Design review of a minibinder against a Lactobacillales DNA repair methyltransferase

A proline in a short loop marks this site on methylated-DNA--protein-cysteine methyltransferase, beside a strand and the faces of two helices. All structures and outcomes here are computed, not measured, and real binding may differ.

Target: MKLTVPFGSIWLNADDEGLTRVSFFEIENHQTNRFTEQAADELTDYFAGKRTHFTIPLSIHSGTVFQQNVWAALYQIPYGETRSYLDIAQAVNSPKAVRAIGQANSKNPLPIIIPCHRVIGKNGKLTGYLGSSEQDGLSIKKFLLHIENVPVNDD

Starting binder: SENYSEDELRDINRLLERMAENIKDLKKELKKAIDDGDDDDADKTEKELITHIKTYNFALKTFRGV

The 66-residue binder lays its first helix across target Pro6, Thr44, Phe47 and Ala48, with salt bridges on either side. Its second helix meets target Pro6, Phe143, His146, Ile147 and Asn149. Each variant is made from and compared with the reference, the best design so far.

Introducing T55I+N57K+A59S+T62K is predicted to raise binding, and this variant becomes the reference. On the second helix, Ile55 keeps threonine's contact with target Ile147 and trades Phe143 for His146. Binder Lys62 rests against target Pro6, which threonine only grazes, Ser59 brushes that proline, and position 57 stays out of contact. The first helix gains contacts with target Thr4, Gly49 and Lys50. Better nonpolar packing may help, but no single change can be credited.

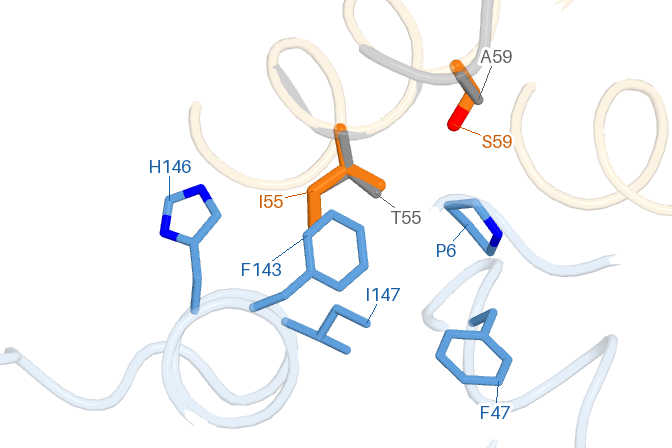
T55I and A59S near target Pro6, Phe143, His146 and Ile147, with old side chains gray, new ones orange and target residues blue. Each close-up shows one of several predicted models, with close polar atoms joined by dashes; the text goes by what most predictions agree on, which may be fewer bonds.

With L15D, the binder is expected to hold the target far less firmly. Leu15, on the first helix, nestles among target Val5, Pro6, Thr44 and Phe47. The variant has no reliable placement, probably because burying a carboxylate in this largely nonpolar patch is costly.

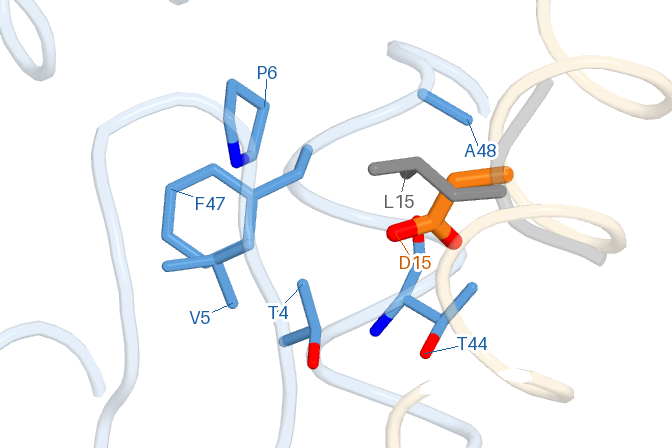
L15D on the reference pose, with target Val5, Pro6, Thr44 and Phe47.

Predicted binding for M19F+E21W+N22Q seems far weaker than for the reference. On the first helix, Met19 covers target Ala48, Glu21 pairs with target Lys50, and Asn22 hydrogen-bonds to the target backbone at Ala48 and Gly49. Added bulk and a lost charge could both matter, but no dependable complex emerges to show how.

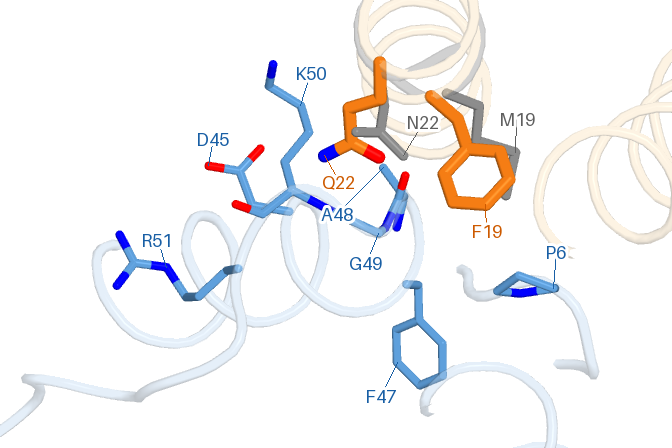
M19F and N22Q on the reference pose, with target Ala48, Gly49 and Lys50.

Introducing E8G+R14G is predicted to lower binding sharply, leaving the binder's position uncertain. Binder Glu8 and Arg14 form salt bridges with target Lys2 and Asp41, respectively. Glycine can make neither and may also loosen the first helix.

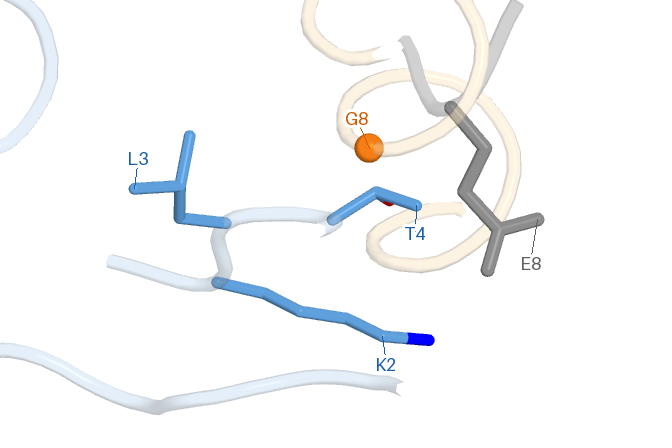
E8G on the reference pose, with target Lys2, Leu3 and Thr4.

With E8W+R18N+M19V+E48Y, the modelled hold is far weaker. The changes remove the charges that pair binder Glu8 with target Lys2 and binder Arg18 with target Asp41 and Asp45. They also shorten the side chain over target Ala48 and put a ring where glutamate skims target Asn149. Lost salt bridges are a plausible cause, though the new contacts are unresolved.

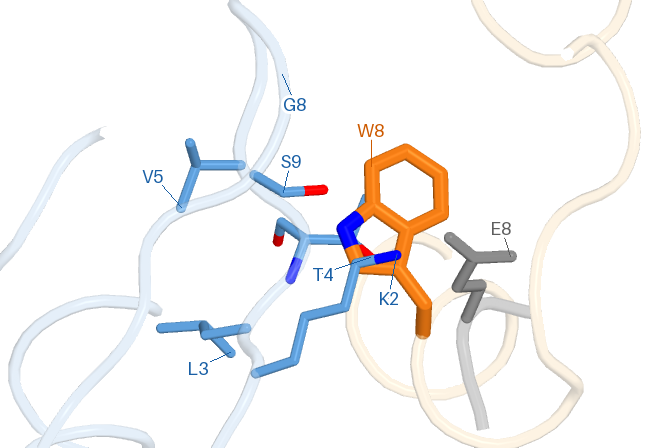
E8W on the reference pose, with target Lys2, Leu3 and Thr4.

Computed binding for K62R seems far below that of the reference. Binder Lys62 lies against target Pro6, whereas the arginine variant finds no convincing fit. The charge is unchanged, and the contacts do not explain so large a loss.

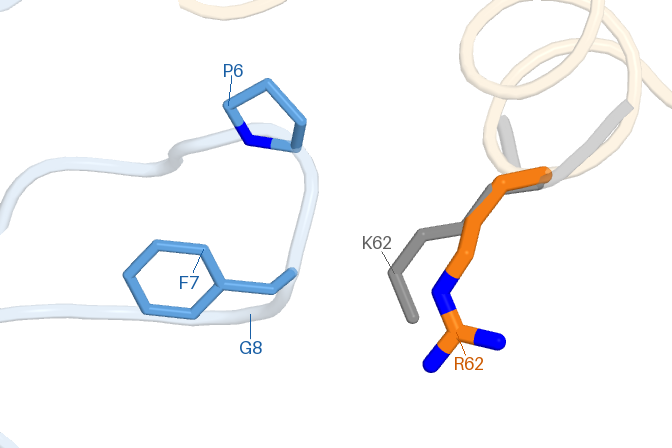
K62R on the reference pose, with target Pro6, Phe7 and Gly8.

Introducing H52R+I55L is expected to lower binding greatly. Both original residues press on target Ile147 from the second helix. A longer, charged side chain and a differently branched one may fit poorly there, but without a trustworthy structure their effects cannot be separated.

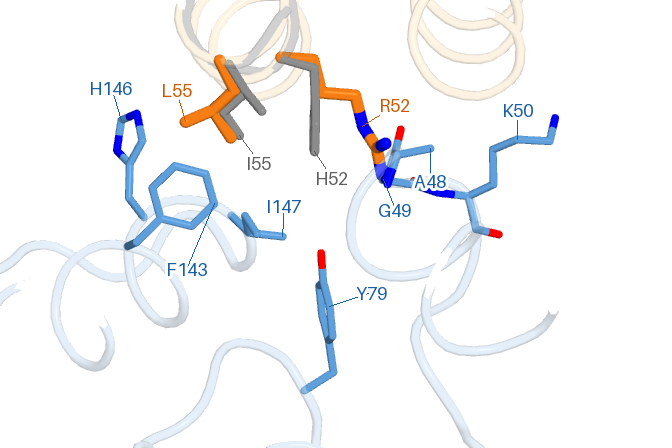
H52R and I55L on the reference pose, with target Tyr79, His146 and Ile147.

With E8S+R14L+M19V+E21Y, the binder is predicted to hold far less firmly and has no settled placement. The first helix gives up charged partners for target Lys2, Asp41 and Lys50, along with methionine's reach toward Ala48. This again suggests that the flanking salt bridges matter, without isolating any.

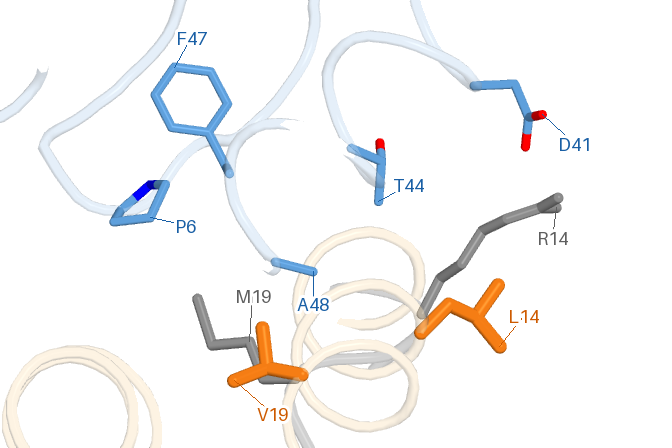
M19V and R14L on the reference pose, with target Asp41, Thr44 and Ala48.

Predicted binding for E2K+D41K seems stronger than for the reference, and both changes carry forward. Binder position 2, in a loop, and position 41, on the second helix, make no lasting target contact before or after. The contacts offer no explanation, though a more positive overall charge might contribute.

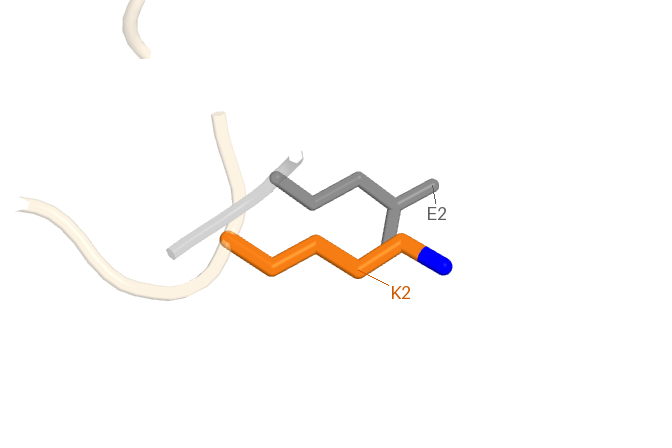
E2K, with no target residue close enough to be drawn.

Introducing E8A+I12L+K47L+H52G is predicted to weaken binding greatly. In the reference, binder Glu8 and Ile12 meet target Lys2 and Thr4, while binder His52 bonds to the backbone of target Ile147 and Lys47 grazes target Asn149. The variant sits differently, with Leu12 on target Phe143 and His146, Ala8 near target His146, and Leu47 and Gly52 just reaching target Met1 and Thr4. Losing polar anchors on both helices may permit the shift.

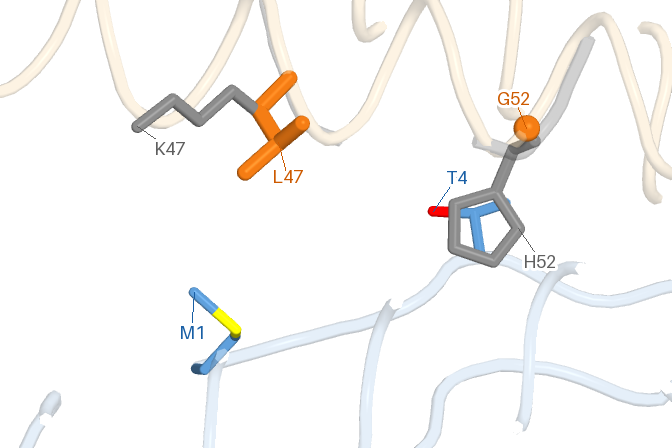
H52G and K47L near target Met1 and Thr4, with the reference binder laid onto the variant's pose.

With L15F+E48R+F58V+K62R, the binder is expected to hold less firmly. Binder Phe15 keeps target Pro6 and Phe47 but exchanges Val5 and Thr44 for Ala48. Binder Arg48 and Arg62 bond to the target backbone at Gly49 and Pro6, so arginine at 62 can be accommodated in this setting. Val58 loses the phenyl ring's contacts with target Pro6 and Phe143, a plausible source of the decline.

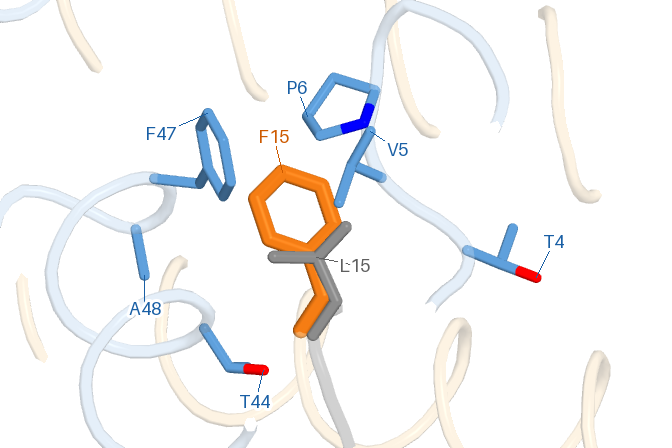
L15F with target Val5, Pro6, Thr44, Phe47 and Ala48.

Computed binding for H52R alone seems far weaker than for the reference. Arginine keeps histidine's backbone bond to target Ile147 but stops packing against that residue, instead lying on target Gly49 and hydrogen-bonding to Tyr79. Binder Asn22 loses its own contact with Gly49, suggesting that the two side chains compete for room.

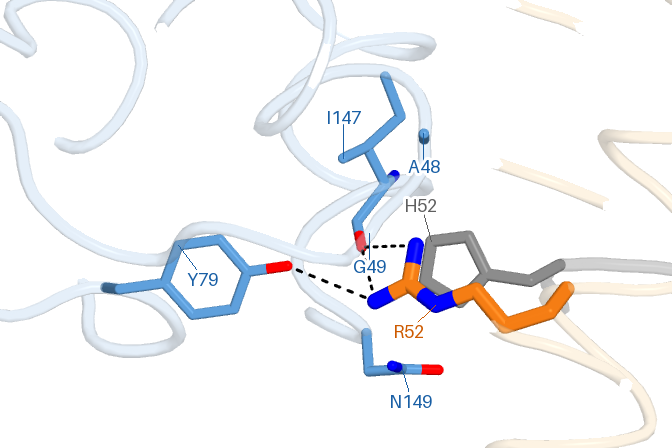
H52R with target Gly49, Tyr79 and Ile147.

Introducing N22V+E46K+H52R is predicted to raise binding, giving a new reference. Binder Arg52 makes the same contacts as in the preceding variant. Val22 gives up asparagine's contacts with target Ala48 and Gly49 and stays on Lys50, while binder position 46 remains out of contact. Binder Arg18 gains packing on target Thr44, and binder Glu48 a hydrogen bond to target Asn149. Valine may make room for arginine, although E46K could also contribute.

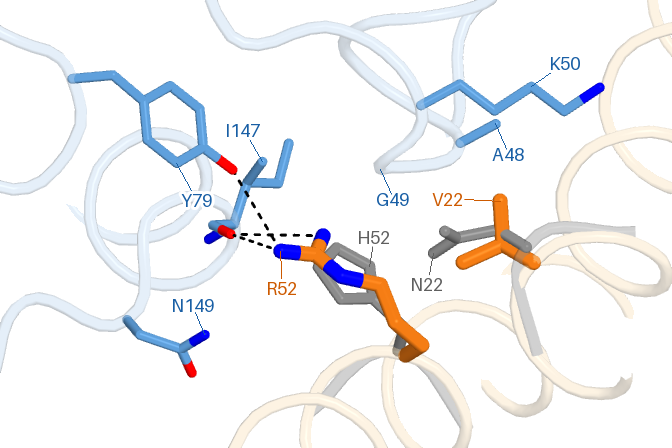
H52R and N22V with target Gly49, Lys50, Tyr79 and Ile147.

With L15F+M19I+K47H+F58Y, the modelled hold is about as firm, and the reference stays. Binder Phe15 again trades target Val5 and Thr44 for Ala48, which binder Ile19 covers as methionine does. Tyr58 preserves ring contacts with target Pro6 and Phe143. Binder His47 settles against target Asn149 as binder Glu48 loses its bond there. These changes may be individually neutral or may offset one another.

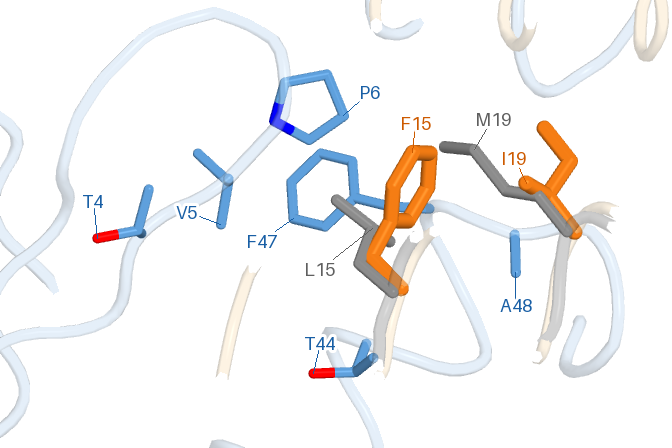
L15F and M19I with target Pro6, Phe47 and Ala48.

Predicted binding for E48T seems stronger than for the reference, and the change is kept. Threonine on the second helix retains glutamate's hydrogen bond to target Asn149, and binder Leu15 adds a contact with target Ala48. A short, neutral side chain may make that bond at a lower cost in flexibility and hydration.

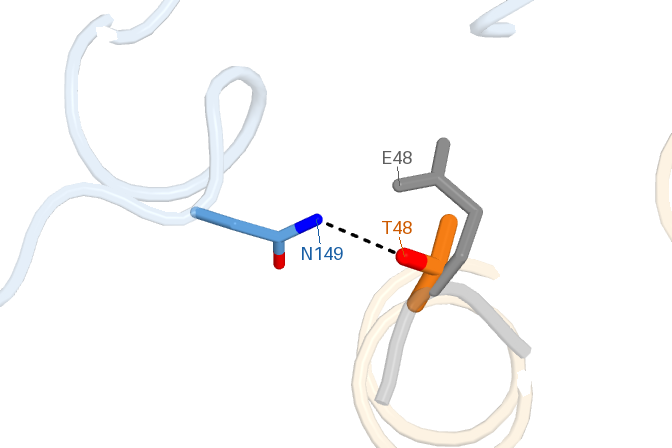
E48T with target Asn149.

Introducing L15D into this reference is predicted to lower binding sharply. Binder Leu15 now touches target Val5, Pro6, Thr44, Phe47 and Ala48, and aspartate again leaves no credible complex. Gains elsewhere apparently cannot offset a charge in this patch.

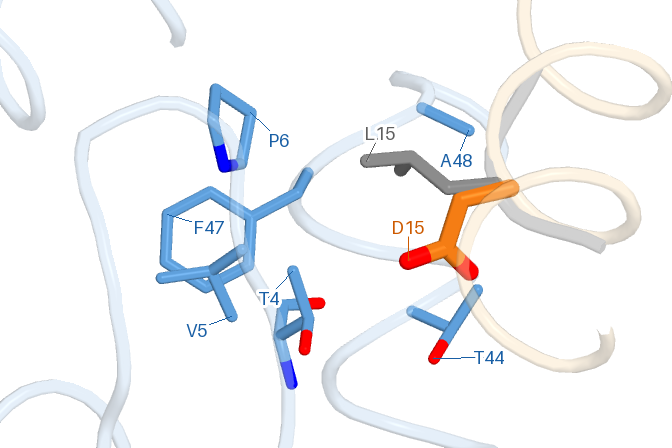
L15D on the reference pose, with target Val5, Pro6, Thr44, Phe47 and Ala48.

The best design overall carries E2K+N22V+D41K+E46K+E48T+H52R+T55I+N57K+A59S+T62K. Its interface is modelled with confidence, and its predicted binding is far stronger than that of the starting binder.

Final binder: SKNYSEDELRDINRLLERMAEVIKDLKKELKKAIDDGDDDKADKTKKTLITRIKIYKFSLKKFRGV

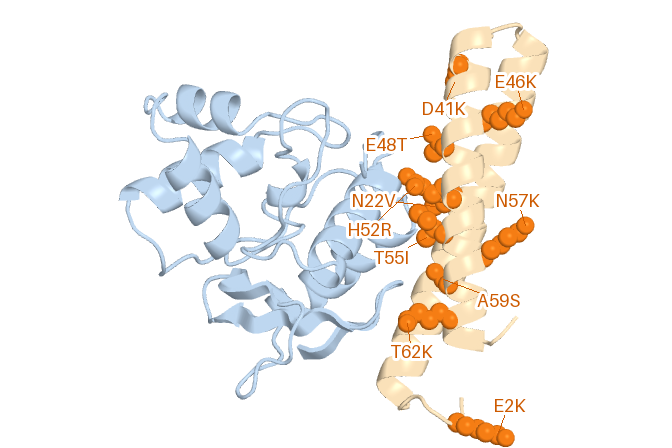
The final complex, with the target pale blue, the binder pale orange and side chains that differ from the start as orange spheres.

The predictions favor a nonpolar center, with leucine at binder position 15 against target Pro6 and Phe47, isoleucine at 55 against target His146 and Ile147, and an aromatic ring at 58 spanning target Pro6 and Phe143. Binder Phe15, Ile19 and Tyr58 are tolerated in one combination. At the rim, the favored designs keep binder Glu8 opposite target Lys2, binder Arg18 opposite target Asp41 and Asp45, and binder Lys62 over target Pro6. Small, polar threonine at 48 suits target Asn149, while arginine at 52, reaching target Tyr79, is favored only alongside N22V+E46K. The predictions argue against aspartate at 15, arginine introduced alone at 52 or 62, and combinations that strip the first helix of its salt bridges or remove the ring at 58.